# Nanobody contacts with the helix and strands of a HicB-like antitoxin

The binder covered two adjoining surfaces of a HicB-like antitoxin domain-containing protein from Cyanophyceae. One was a helix with a hydrophobic patch among acidic side chains, and the other was a set of strands and loops bearing histidine, lysine and tyrosine.

Target sequence: MNCQYSILIQWSNEDQKYIVSLPEFGPYAHTHGNSYEEALKNGQEVLELLIEDYQARNKPLPKPSNLKVTVEV

Starting nanobody: EVQLVESGGGLVQPGGSLRLSCAASGVTFSITLMGWFRQAPGKGREFVATHRRIGSVGRTNYADSVKGRFTISRDNAGNSVYLQMNSLRAEDTAVYYCLFENLLYPPGGRSYDYWGQGTQVTVSS

Co-folded model of the target and the binder:
Amino acid sequence: MNCQYSILIQWSNEDQKYIVSLPEFGPYAHTHGNSYEEALKNGQEVLELLIEDYQARNKPLPKPSNLKVTVEV
Amino acid sequence: EVQLVESGGGLVQPGGSLRLSCAASGVTFSITLMGWFRQAPGKGREFVATHRRIGSVGRTNYADSVKGRFTISRDNAGNSVYLQMNSLRAEDTAVYYCLFENLLYPPGGRSYDYWGQGTQVTVSS
């Protein structure tokens, strides 16, 4: 099954870690890593477990967000 | 105040078994990952085992050096984690530290990895 959910990786100076957010799953779906690679792997594991939990409880999955392109200054 | 209390360490002969326990108190949030790291004298902390839980589903990870000998588990409430250590060897001698990861990340927050004070495991003939 293709899951088209977002994984957001941001550096945190306070934590000295890469923080991973899964925005479609709410404000509490986070993990972290000490590199982009570790952060992505942890984020994917958390995403997989979230989907499994929703399906095990017969909860409708959140709707994936549309892709947006932002030019930041 | 979040606190982690390890117990179950001790002296055991090679081939023996020990069961470590770690209880979290002062927790006001869901705990998604709990685990164990160890540190032998003069060495850095080494990953041993983790259990990540979300809702009713979970996943475990083990260091290659302990696979097949150690088993991690959690209680139903999710505030305690256990490490069953079988077929212990001299190289398993270390201070074992409990870890848990907080899932909540408020803006501007600090790291939410919490560590216990450790429990000594000594494997000696």

All structures and outcomes here were computed, and none was measured in a laboratory. Residues are numbered sequentially along each chain, without an antibody numbering scheme. Each round mutated the parent, meaning the best design up to that point.

## Polar contacts on the strands and helix

Round 1 combined E101W+S111R+D113S in CDR3. Glu101 and Asp113 had hydrogen-bonded to the target's His32, Asp113 had also formed a salt bridge with its Lys17, and the Ser111 backbone had bonded to its Asp15. The variant was predicted to come out behind the parent. It had no reliable pose, perhaps because it lost the charge pair and added bulk beside the histidine.

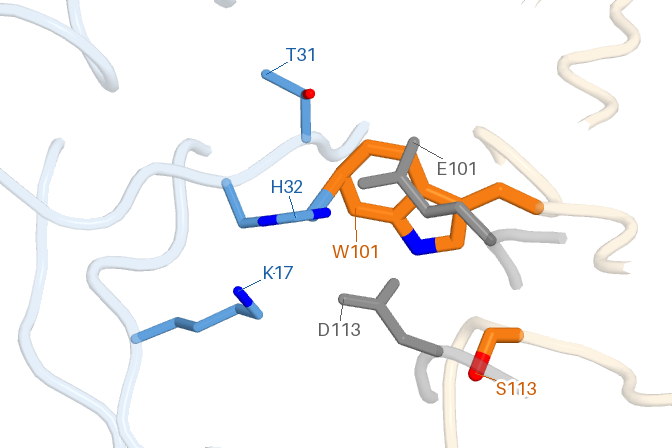
E101W and D113S with target Lys17, Thr31 and His32, showing old side chains in gray, new ones in orange and target residues in blue. Only one of the repeated predictions is pictured each time, with dashes for its possible hydrogen bonds; the description keeps to bonds found in a majority of the models.

Round 2 made G55Q+R59A+D113Y. In CDR2, Gly55 had grazed the target's Asp53, while Arg59 had lain against Glu45 and Leu49 and paired with Glu48 and Glu52. Asp113 had held target Lys17 and His32. The computed call was worse. No pose was dependable, plausibly because complementary charges were removed from both surfaces.

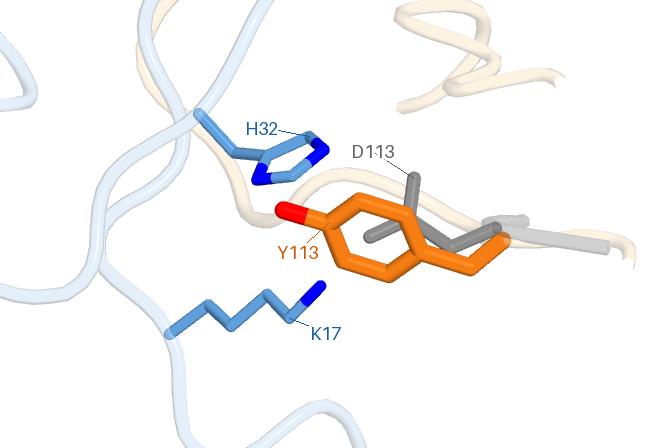
D113Y, overlaid on the parent's pose, with target Lys17 and His32.

## CDR3 and the surface around target His32

Round 3 assessed Y112L alone, at a CDR3 tyrosine with no stable target contact. The binder was predicted to outperform the parent and replaced it. Leu112 settled against the target's Asp15 and His32, and Asp113 also packed against His32, although the Ser111 backbone bond was lost. The smaller aliphatic side chain probably fitted where the ring could not.

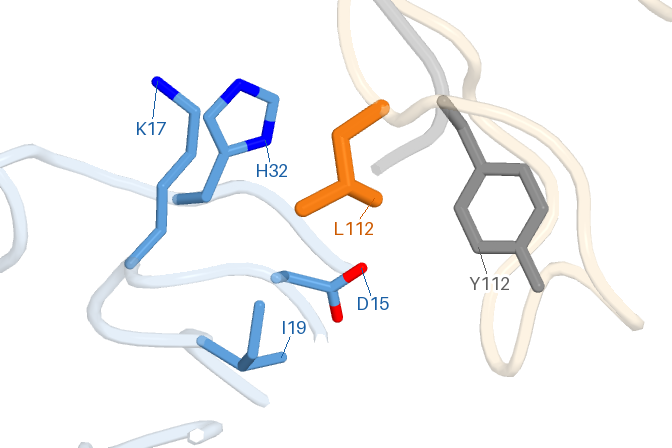
Y112L with target Asp15, Lys17, Ile19 and His32.

Round 4 introduced F29S+S56P+R110G. Neither Phe29 in CDR1 nor Arg110 in CDR3 had a steady contact in this parent, but the Ser56 backbone in CDR2 had bonded to the target's Asp53. The variant was expected to fall far behind. Its pose was unresolved. Proline lacks a backbone amide hydrogen, which made S56P a likely contributor.

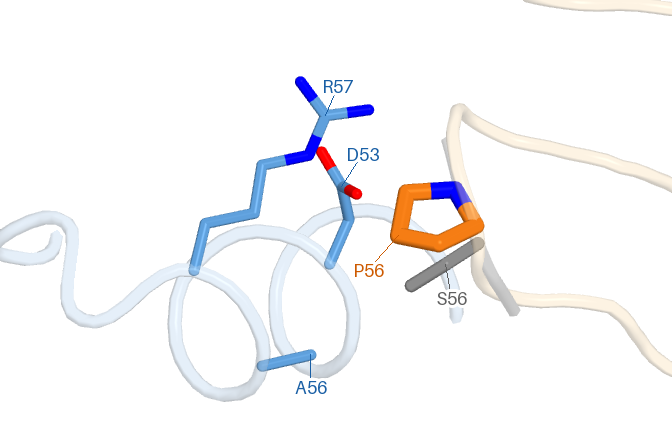
S56P with target Asp53, Ala56 and Arg57.

Round 5 combined E101S+N102D+P107I in CDR3. Glu101 had bonded to the target's Thr31 and His32, whereas Asn102 and Pro107 had no lasting contacts. The predicted call was better, and this became the parent. Ser101 kept a bond to His32, Asp102 bonded to Thr31 and His32, and Ile107 made no steady contact. Moving the carboxylate along the loop may have improved its geometry, though no mutation was isolated.

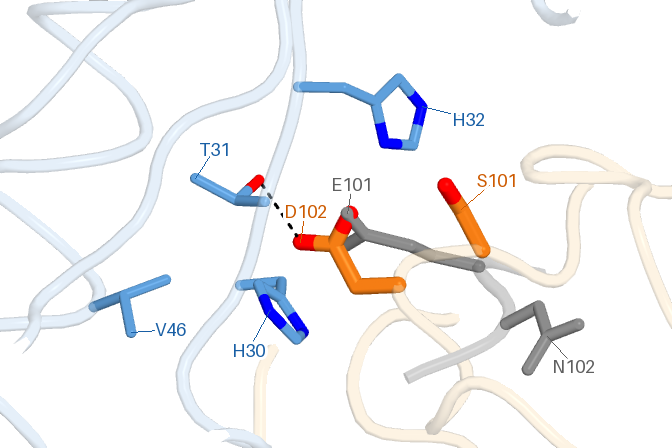
E101S and N102D with target His30, Thr31, His32 and Val46.

Round 6 assessed D102G+L104F+Y105W. Asp102 had engaged the target's Thr31 and His32, while Leu104 and Tyr105 had only brushed Tyr28 and His30, respectively. The binder underperformed the parent in the prediction. Gly102 made no stable contact, Ser101 lost its bond, and the new rings hardly reached the target. New contacts from Arg52 to target Asn42 and from Leu103 to target His30 apparently did not offset the lost polar network.

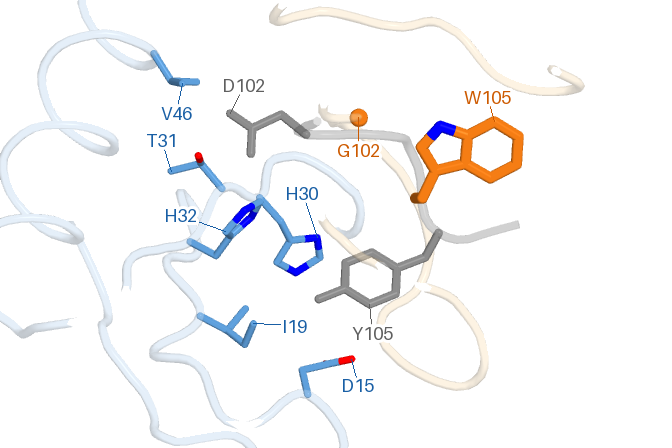
Y105W and D102G with target Asp15, Ile19, His30, Thr31, His32 and Val46.

Round 7 made G58A+Y105R+L112I. Gly58 in CDR2 and Tyr105 had skimmed the target's Leu49 and His30, respectively, and Leu112 had rested against Asp15, Lys17 and His32. The variant was predicted to trail the parent by a wide margin. Ala58 and Arg105 remained peripheral, and Ile112 kept only a glancing contact with Lys17. Branching nearer the backbone may have spoiled the fit at 112, though the other mutations could have contributed.

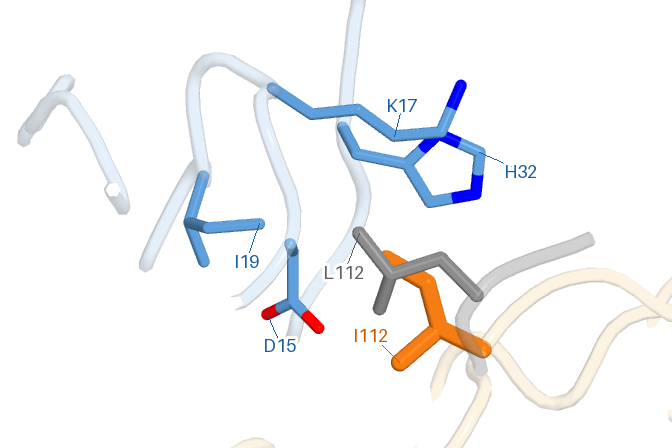
L112I with target Asp15, Lys17, Ile19 and His32.

## The acidic helix and the strand edge at target His30

Round 8 combined R52N+R59K+S101G. Arg52 in CDR2 had paired with the target's Glu45 and lain across Val46 and Leu49, Arg59 had paired with Glu48 and Glu52, and Ser101 had bonded to His32. The computed call was much worse. No trustworthy pose emerged. Asparagine lacks arginine's reach and charge, and lysine lacks its broad hydrogen-bonding group, so both may have suited the acidic helix poorly.

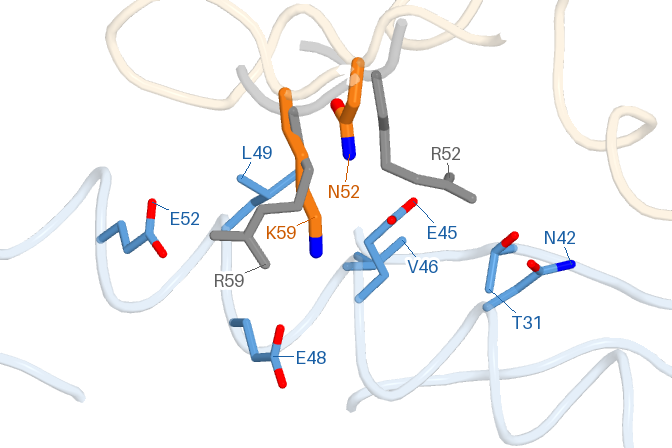
R52N and R59K, overlaid on the parent's pose, with target Thr31, Asn42, Glu45, Val46, Glu48, Leu49 and Glu52.

Round 9 assessed G58N+L104M+Y105V, at residues that had lightly touched the target's Leu49, Tyr28 and His30, respectively. The binder was predicted to outperform the parent and was carried forward. Met104 packed against Tyr28, the backbones of Val105 and Leu103 bonded to His30, and Asn58 stayed marginal. Flexible methionine and strand-favoring valine may together have let CDR3 lie closer along the target strand.

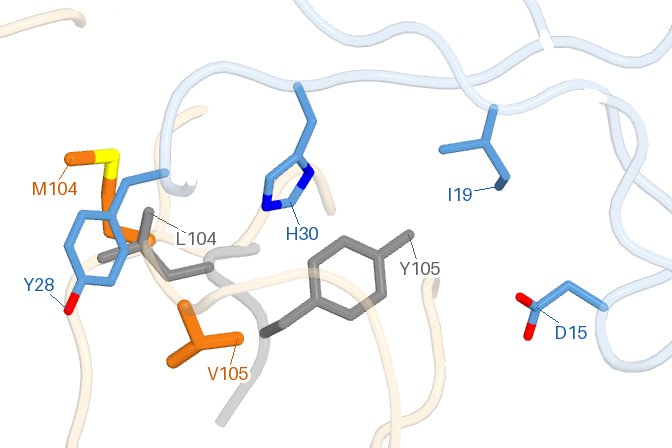
Y105V and L104M with target Asp15, Ile19, Tyr28 and His30.

Round 10 introduced L103S+M104F+D113S. The Leu103 backbone had bonded to the target's His30, Met104 had met Tyr28, and Asp113 had held Lys17 and His32. The variant was expected to land far behind the parent. It could not be placed with confidence, possibly because both the strand-edge fit and the salt bridge were disturbed.

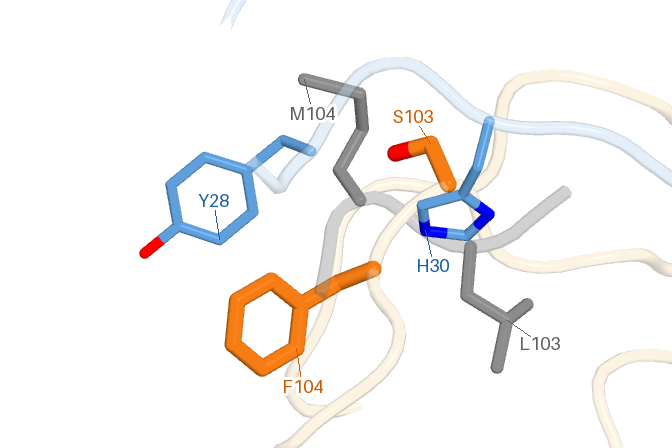
M104F and L103S, overlaid on the parent's pose, with target Tyr28 and His30.

Round 11 made S101R+L103I+L112Y. Ser101 and Leu103 had bonded to the target's His32 and His30, respectively, and Leu112 had nestled among Asp15, Lys17, Ile19 and His32. The predicted call was far worse. The pose was uncertain. The return of tyrosine undid the gain of round 3, and arginine may have crowded His32.

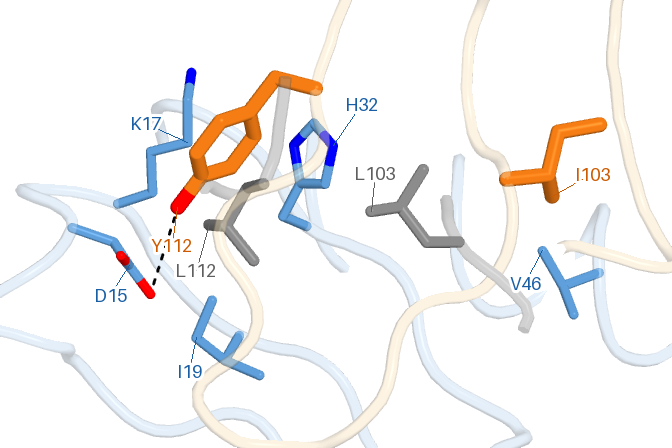
L112Y and L103I with target Asp15, Lys17, Ile19, His32 and Val46.

## The helix's hydrophobic patch and the surrounding loops

Round 12 assessed I54V+R59I+L112Y. Ile54 in CDR2 had covered the target's Val46, Leu49 and Leu50, Arg59 had paired with Glu48 and Glu52, and Leu112 had sat beside His32. The binder greatly underperformed the parent in the prediction. No convincing pose was found. Reduced hydrophobic coverage, lost charge and the ring at 112 were all plausible causes.

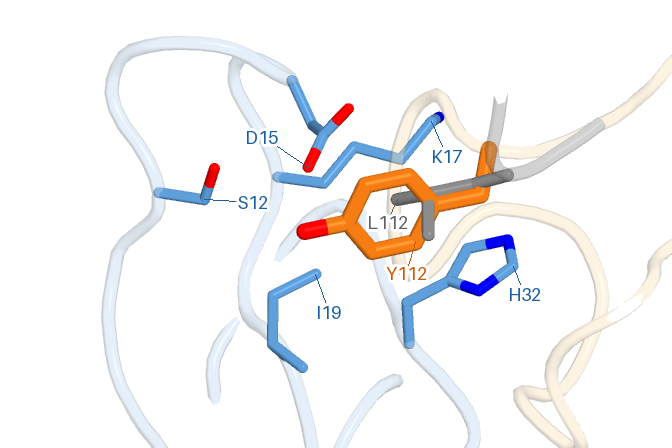
L112Y, overlaid on the parent's pose, with target Ser12, Asp15, Lys17, Ile19 and His32.

Round 13 combined I54L+M104L+I107P. Ile54 had occupied the helix patch, Met104 had met the target's Tyr28, and Ile107 by now lay against Ile19 and His30. The variant was predicted to come out far behind. It lacked a reliable pose. Restoring the starting residues at 104 and 107 may have loosened CDR3, so the effect of leucine at 54 remained unclear.

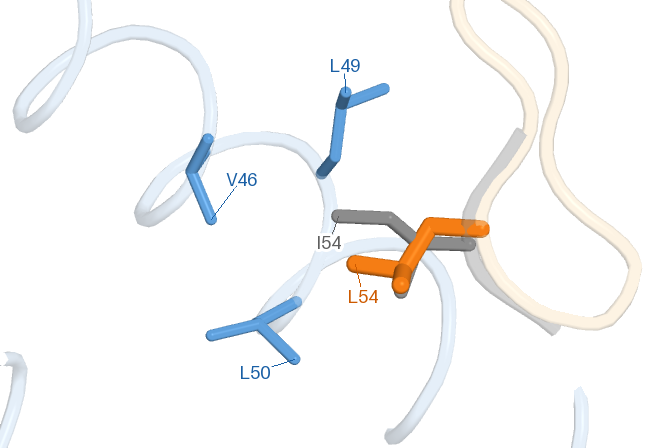
I54L with target Val46, Leu49 and Leu50.

Round 14 made I54L+S56G+I107G. The isoleucines had contacted the helix patch and the target's Ile19 and His30, while Ser56 had bonded to Asp53 through both backbone and side chain. The computed call was much worse. The binding mode was undetermined. The glycines removed a hydroxyl and a hydrophobic side chain, and probably made both loops more mobile.

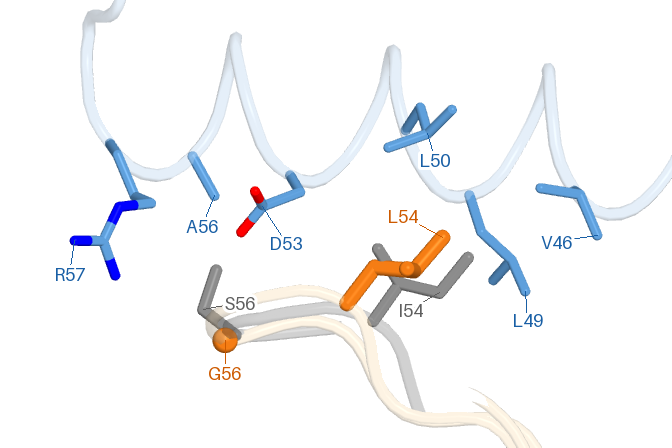
I54L and S56G with target Val46, Leu49, Leu50, Asp53, Ala56 and Arg57.

Round 15 assessed F29S alone, at a CDR1 residue with no persistent target contact. The binder was predicted to perform like the parent, which was retained. Ser29 also stayed clear of the target, suggesting that the loss in round 4 arose from the other mutations.

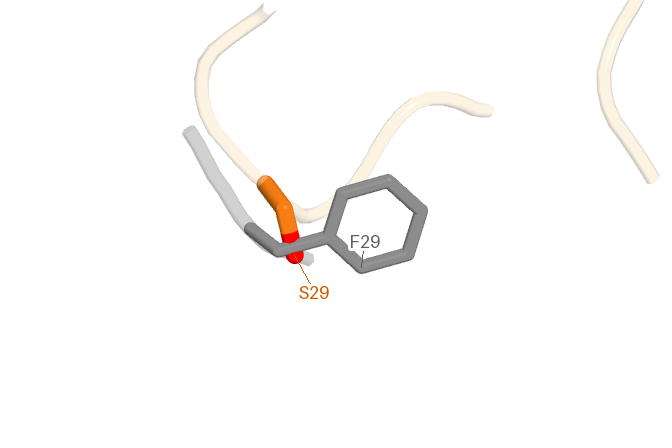
F29S, with no target residue near enough to be drawn.

Round 16 introduced S56F+S101P+L112N. The serines had bonded to the target's Asp53 and His32, respectively, and Leu112 had contacted Asp15, Lys17, Ile19 and His32. The variant was expected to fall far behind the parent. No dependable pose resulted, plausibly because both hydroxyls were lost and a polar amide replaced a well-fitted leucine.

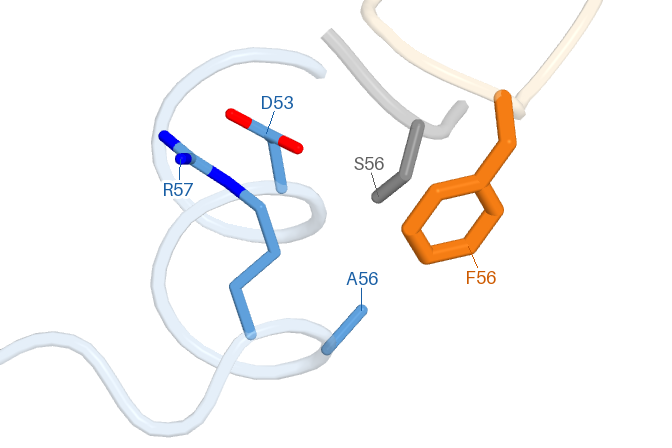
S56F, overlaid on the parent's pose, with target Asp53, Ala56 and Arg57.

## What the target favored

The best design came from round 9 and carried G58N+E101S+N102D+L104M+Y105V+P107I+Y112L. It was predicted to be far better than the start, with a confidently modelled interface.

Best design: EVQLVESGGGLVQPGGSLRLSCAASGVTFSITLMGWFRQAPGKGREFVATHRRIGSVNRTNYADSVKGRFTISRDNAGNSVYLQMNSLRAEDTAVYYCLFSDLMVPIGGRSLDYWGQGTQVTVSS

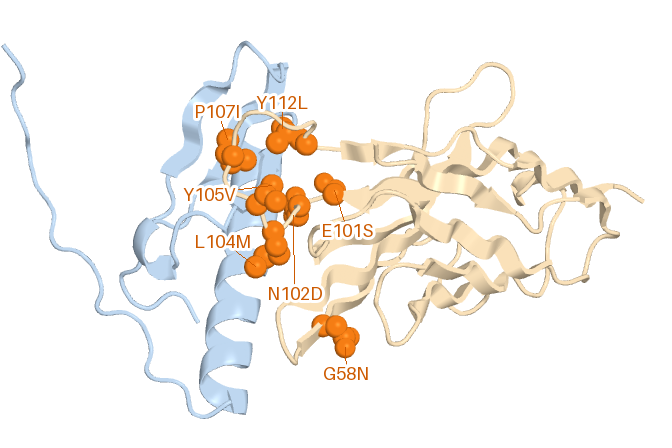
The whole final complex, with the target in pale blue, the binder in pale orange and side chains differing from the start as orange spheres.

On the helix, the predictions favored keeping the starting CDR2 contacts: arginines at 52 and 59 facing the target's glutamates, Ile54 and Val57 around its Leu49, and Ser56 bonding to its Asp53. Framework Asn61 added a hydrogen bond to target Glu45.

On the strands, they favored small polar Ser101 and acidic Asp102 near target His32, and acidic Asp113 opposite target Lys17. Leu103 and Val105 supplied backbone bonds to target His30, Met104 and Pro106 met target Tyr28, and Ile107 covered target Ile19. Leucine in place of tyrosine at 112 was the only gain traced to a single mutation.

The predictions argued against removing the complementary charges, placing bulky residues at 101, replacing Ser56 or Leu112, and putting glycine at contact positions. Even conservative swaps at 54, 59 and 112 appeared only in losing variants. Because those mutations came in groups, the warnings apply most firmly to the combinations tested.